A nanobody against an archaeal VapC toxin

The target is a VapC family toxin, or possibly one domain of it, from a type II toxin-antitoxin system of a Candidatus Pacearchaeota archaeon.

Target sequence: MEIEMVFLDSSFIISYINKRDNNHNLALKIMAKILSGNYGRICLSDYVFSECATIFFKIFKDIKKTEIICRKLKEDMSFYIDKDIFEETFEIFIEQKNTKLSFVDCSIITLMRKNNINYLATFDKDFNEIDGIKVVS

Starting nanobody, the first lead: QVQLVESGGGLVQAGGSLRLSCAASGFTRGRRRMAWYRQAPGKEREWVAAISGSGSSTKYADSVKGRFTISRDNAKNTVYLQMNSLKPEDTAVYYCYVPSLKEYWGQGTQVTVSA

A model of the two together, with the target as the first chain:
Amino acid sequence: MEIEMVFLDSSFIISYINKRDNNHNLALKIMAKILSGNYGRICLSDYVFSECATIFFKIFKDIKKTEIICRKLKEDMSFYIDKDIFEETFEIFIEQKNTKLSFVDCSIITLMRKNNINYLATFDKDFNEIDGIKVVS
Amino acid sequence: QVQLVESGGGLVQAGGSLRLSCAASGFTRGRRRMAWYRQAPGKEREWVAAISGSGSSTKYADSVKGRFTISRDNAKNTVYLQMNSLKPEDTAVYYCYVPSLKEYWGQGTQVTVSA
Repeated sequence: MEIEMVFLDSSFIISYINKRDNNHNLALKIMAKILSGNYGRICLSDYVFSECATIFFKIFKDIKKTEIICRKLKEDMSFYIDKDIFEETFEIFIEQKNTKLSFVDCSIITLMRKNNINYLATFDKDFNEIDGIKVVS
Repeated sequence: QVQLVESGGGLVQAGGSLRLSCAASGFTRGRRRMAWYRQAPGKEREWVAAISGSGSSTKYADSVKGRFTISRDNAKNTVYLQMNSLKPEDTAVYYCYVPSLKEYWGQGTQVTVSA
């Protein structure tokens, strides 16, 4: 039996970690559902990590606290963007018409498709427009 | 309207060669990155090869390196997969693919390699 992975984007991770985030309680509930084994395990990329690290330092203004959070986040980092993933991501990014996905968001789409990952934990509603991605709720 | 049309599949004996073509039309932007995938019976679709929009960069799955060559003719908006030294395990339906928010797949062309 293949284990289902759940990709995490920056919006979800930030809400999960930041107790003052409007979606913090919802993020806790979603993470508990994921970790109960319904979805197997979580994953993220170096691009998502980079966004999170920058935002956590901006939010907390404390490099020591940011380090602790980032070291734990790195433990779940499963994917690095290589040139092939970058080039496919660029094609997806420049084709957008009715969505406002970031380049990082498009890299998530590329990685999920290449690795047969169907589930994404996100609060960005633009992902509802993307074929083959199921947003965990 | 976007179309990807594969051709060139068929039956070939092991050790033989085939050349697949994928003609692309209906895209508002030419010179698209294109890839070949394949799906054997009972297996998941797997990536085979990719080529950049300009044709200057190519990449191959380990299982086909040295035997398959991807190329393109941008004047015809067509990508080719030259398959040499074919093996029975290369038997599959071969699909061409253009990455986008809405995935574009061709209809597929059957390649059958007999022992």

The site includes a helical stretch rich in acids (D84, E87, E88, E91, E95), along with hydrophobic I92 and I94, basic R113 and K114, and loop residues such as D82, Q96, N116, I130 and D131. Both chains are numbered sequentially, without an antibody scheme, and all mutations are in the binder. Every structure and outcome here is computed, with the interface judged from a model rather than measured.

1. L101->P alters a CDR3 leucine that lies against target I92 and Q96 and hydrogen-bonds through its backbone to R113. Should the binder carry this mutation, its affinity is predicted to fall. No reliable pose emerges, so the cause is uncertain, though proline's rigid ring may not suit the loop as it stands.

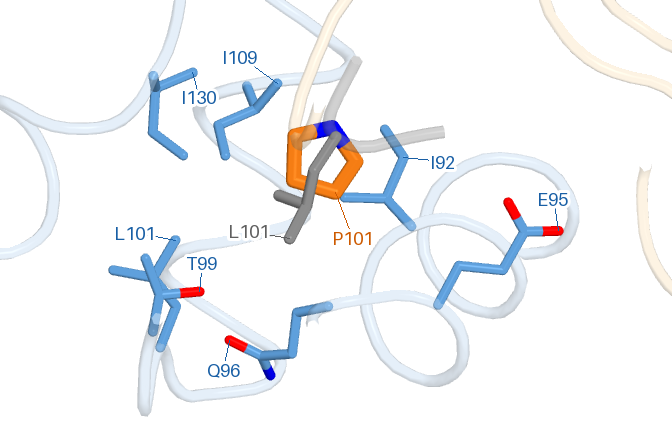
L101->P near target I92, E95 and Q96, with the old side chain gray, the new one orange and target residues blue. Here and below, any dashes link polar atoms that lie close in one sampled model; some don't hold up in repeat predictions, and the text doesn't count them.

2. L101->E puts an acid in place of the same leucine. This mutant's predicted binding is on par with that of the current lead, which is retained. The glutamate leaves target I92, rests on Q96 and I130, and hydrogen-bonds to T99 and the backbone from K97 to T99. These bonds may only repay the cost of drawing a charge out of water.

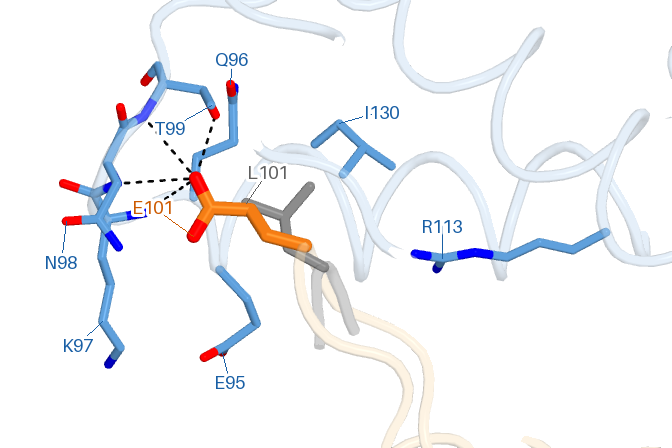
L101->E with target Q96, K97, N98, T99 and I130.

3. R33->L replaces a CDR1 arginine that forms a salt bridge with target D84 and lies along E87, E88 and E91. The mutation appears to impair binding in the model. No pose can be trusted, but leucine plausibly fails because it offers these four acids no countercharge.

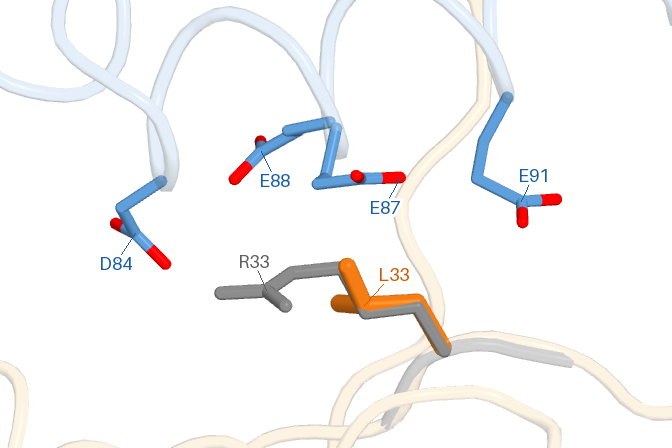
R33->L laid onto the lead's pose, beside target D84, E87, E88 and E91.

4. R33->I tries a beta-branched side chain in place of that arginine and its bridge to target D84. Carrying it, the binder is predicted to form a weaker interaction than the current lead does, again without a dependable pose. Two hydrophobic shapes fare alike, suggesting that the lost charge or reach is what matters.

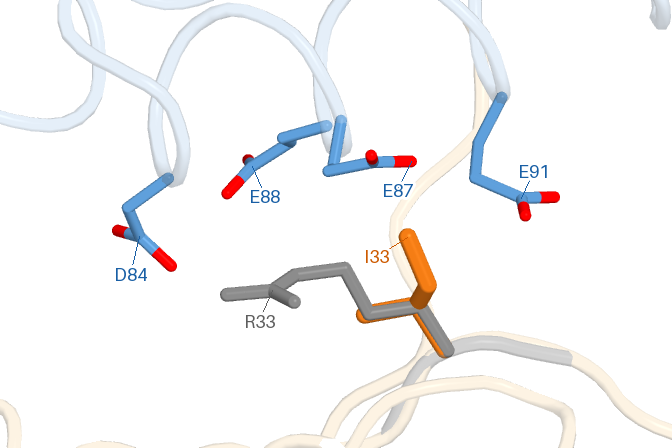
R33->I laid onto the lead's pose, beside target D84, E87, E88 and E91.

5. E103->A removes a CDR3 glutamate that rests on target R113 and forms a salt bridge with it. All told, the mutant is predicted to bind more strongly, and it becomes the current lead. Alanine only grazes target R113 and D131. Elsewhere, binder R29 gains a salt bridge to E95, and framework E44 and R45 make new contacts with target N116. The glutamate's bridge may have cost more than it gave, perhaps because acidic D131 is nearby.

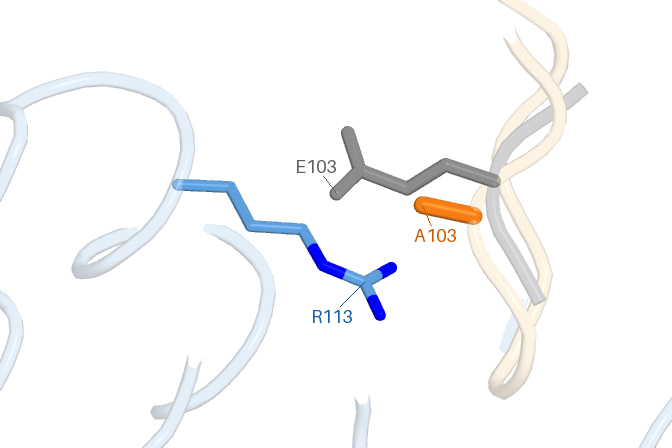
E103->A beside target R113.

6. R32->H changes a CDR1 arginine that forms salt bridges with target E91 and E95. Carrying it, the binder is impaired in predicted binding relative to the current lead. Histidine scarcely reaches either acid, and binder E44 loses its hydrogen bond to target N116. A shorter, mostly neutral side chain is probably ill suited to spanning two carboxylates.

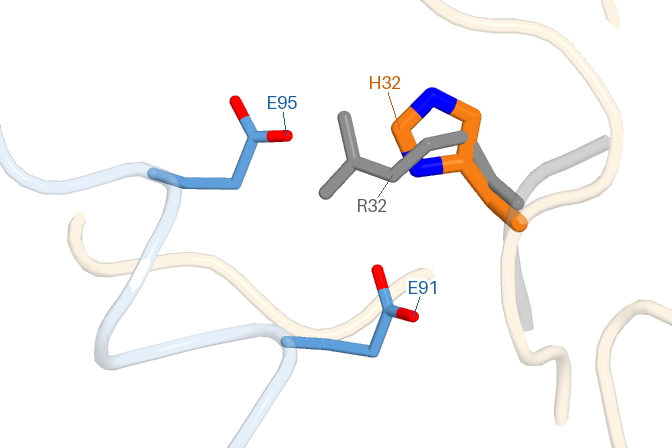
R32->H beside target E91 and E95.

7. K102->N replaces a CDR3 lysine in only glancing contact with target R113 and D131. Should the binder carry this mutation, its affinity is expected to rise, and the mutant takes over as the current lead. Asparagine hydrogen-bonds to the backbone of target E129 and D131. Binder Y97 settles against E88 and R113, while binder L101 leaves I92. A compact amide seems to fit here better than a long, loosely engaged lysine.

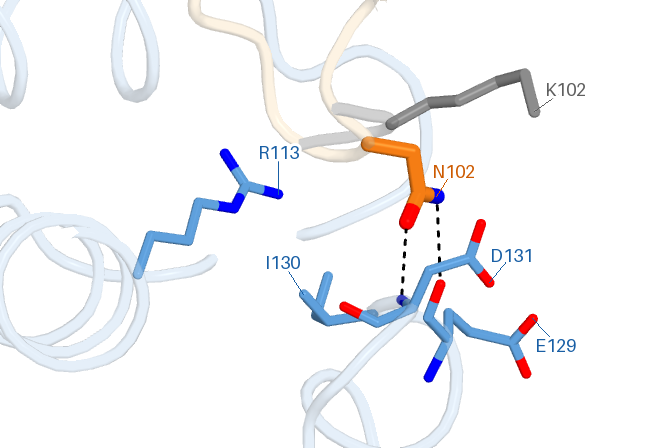
K102->N with target R113, E129, I130 and D131.

8. L101->P is now made in the lead bearing A103 and N102, where the leucine touches target Q96, T99 and I130. The mutant's computed binding is stronger than that of the current lead, which it replaces. Proline nestles against target I92, E95 and Q96 and keeps the backbone bond to R113. The same mutation was unfavorable at the start, so one or both neighboring changes probably let the loop accommodate the ring.

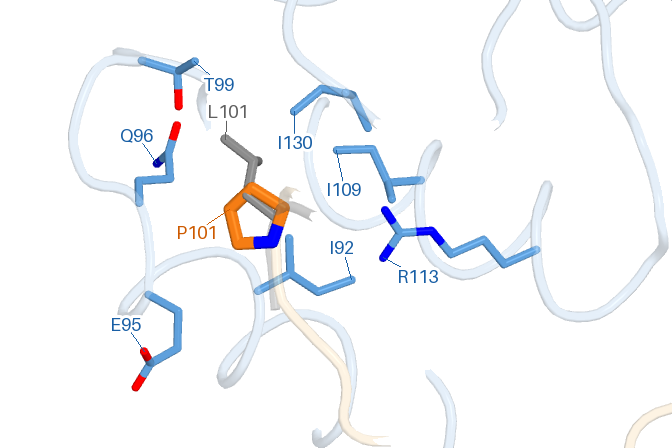
L101->P with target I92, E95, Q96 and R113.

9. R32->Q substitutes a neutral amide for the arginine that bridges target E91 and E95. The mutation appears to impair modelled binding severely. Like histidine, glutamine merely brushes the two acids. Polarity alone seems insufficient, and the position likely needs a long, positively charged side chain.

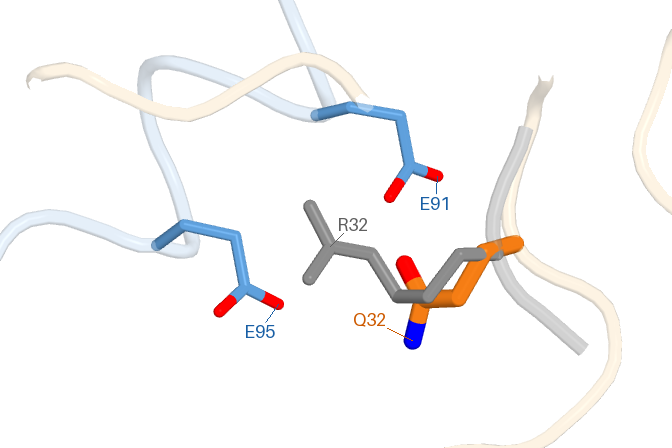
R32->Q beside target E91 and E95.

10. P101->N exchanges the proline lying against target I92, E95 and Q96. Carrying it, the binder forms a far weaker predicted interaction than the current lead does. The pose shifts: asparagine touches target Q96 and I130 and hydrogen-bonds to T99, while binder Y97 loses its packing against E88. The new bond apparently cannot replace the ring's fit and its restraint on the loop.

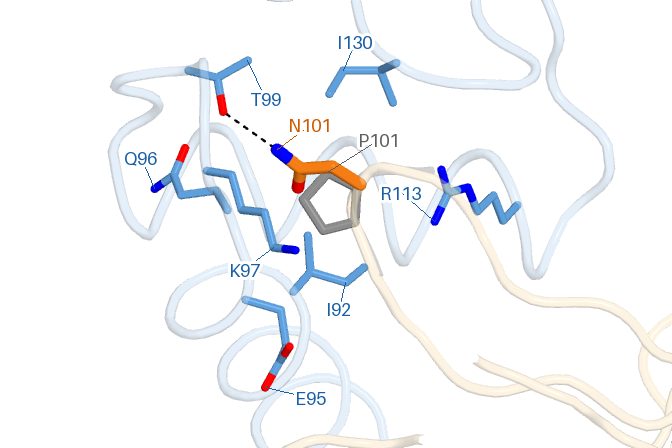
P101->N with target I92, E95, Q96, T99 and I130.

11. A50->N enlarges a CDR2 alanine that only skims target D84. All told, the mutant is predicted to bind about as well as the current lead, and it is not carried forward. Asparagine gains a hydrogen bond to D84, but binder Y97 no longer packs against E88. Gain and loss may cancel.

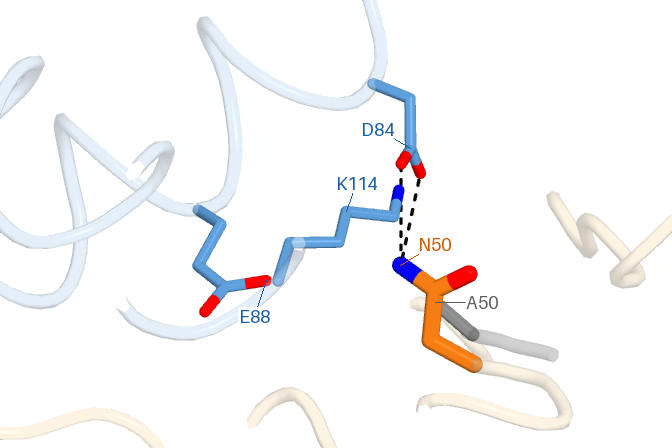
A50->N with target D84, E88 and K114.

12. R29->E reverses the charge of a CDR1 arginine that forms salt bridges with target E91 and E95. Carrying it, the binder is greatly impaired in predicted binding. No credible pose results, but repulsion between the new carboxylate and the two acids is a likely cause.

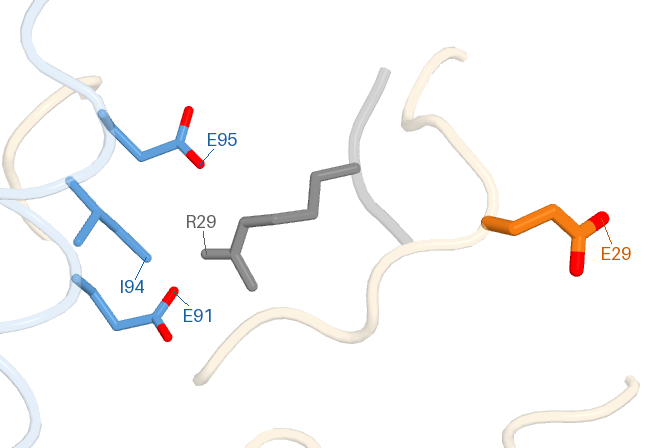
R29->E laid onto the lead's pose, beside target E91, I94 and E95.

13. A103->E restores the original glutamate where alanine lightly touches target R113 and D131. Should the binder carry it, its affinity is expected to fall sharply. The model finds no convincing pose. The result agrees with the earlier gain from alanine, and the loop bearing P101 and N102 may be even less tolerant of glutamate's charge or size.

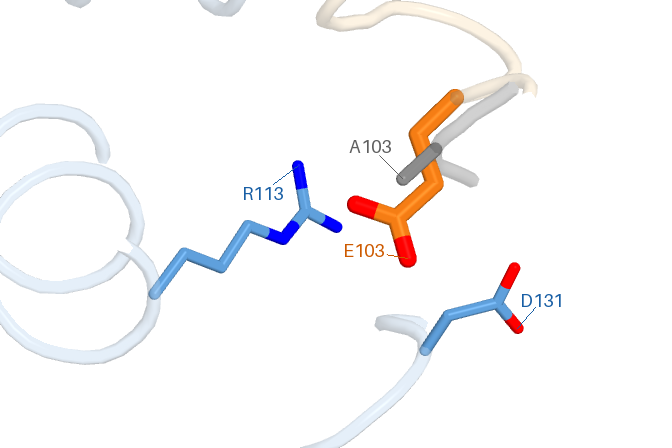
A103->E laid onto the lead's pose, beside target R113 and D131.

14. N102->Y puts an aromatic ring in place of the asparagine, which now rests against target D131. This mutant's predicted binding is much weaker than that of the current lead. Without a reliable pose, contacts cannot explain the loss, though tyrosine may simply be too bulky.

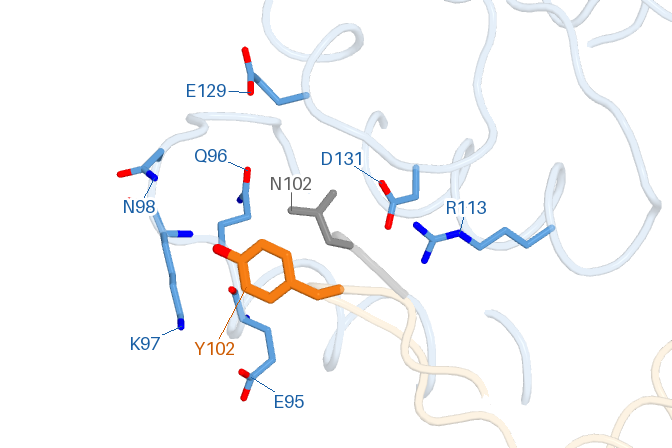
N102->Y laid onto the lead's pose, near target R113, E129 and D131.

15. R29->H places an imidazole where arginine pairs with target E91 and E95. The mutation appears to impair computed binding greatly, and the pose is unresolved. Since histidine fares badly without adding a negative charge, losing the arginine's salt bridges is probably damaging in itself.

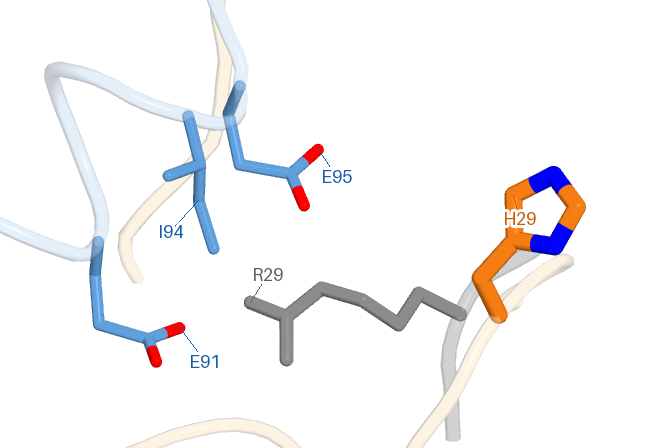
R29->H laid onto the lead's pose, beside target E91, I94 and E95.

The best design carries L101->P/K102->N/E103->A, all in CDR3. It is predicted to bind far better than the starting nanobody, and its interface is modelled with confidence.

Final sequence: QVQLVESGGGLVQAGGSLRLSCAASGFTRGRRRMAWYRQAPGKEREWVAAISGSGSSTKYADSVKGRFTISRDNAKNTVYLQMNSLKPEDTAVYYCYVPSPNAYWGQGTQVTVSA

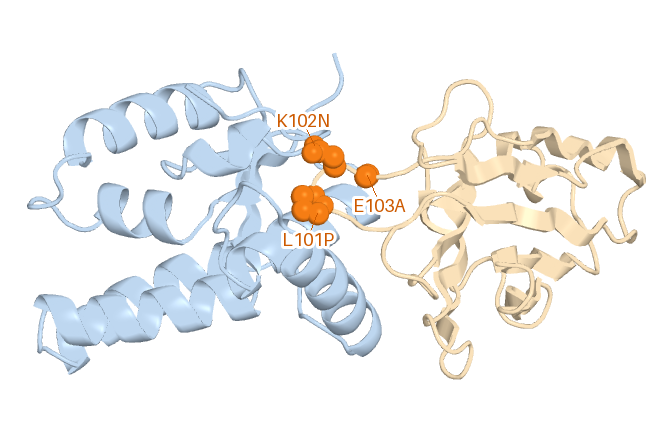
The final complex, with the target pale blue, the binder pale orange and the side chains that differ from the start as orange spheres.

Against this target, the predictions favor long, positive side chains facing the acidic helix: binder R29 and R32 for target E91 and E95, and R33 for D84 and its neighbors. Every hydrophobic, neutral or acidic replacement tried at these positions lowers predicted binding. Binder K59 also pairs with target D82, while Y97 and P99 lie against E88, though these three are untested by mutation.

In CDR3, the predictions favor compact residues: alanine at 103, asparagine at 102 beside target D131 and, with those in place, proline at 101 against target I92, E95 and Q96. They disfavor glutamate at 103, a bulky aromatic at 102 and asparagine at 101. Extra hydrogen bonds from binder positions 50 and 101 bring no predicted benefit, so each added contact must be weighed against those it displaces.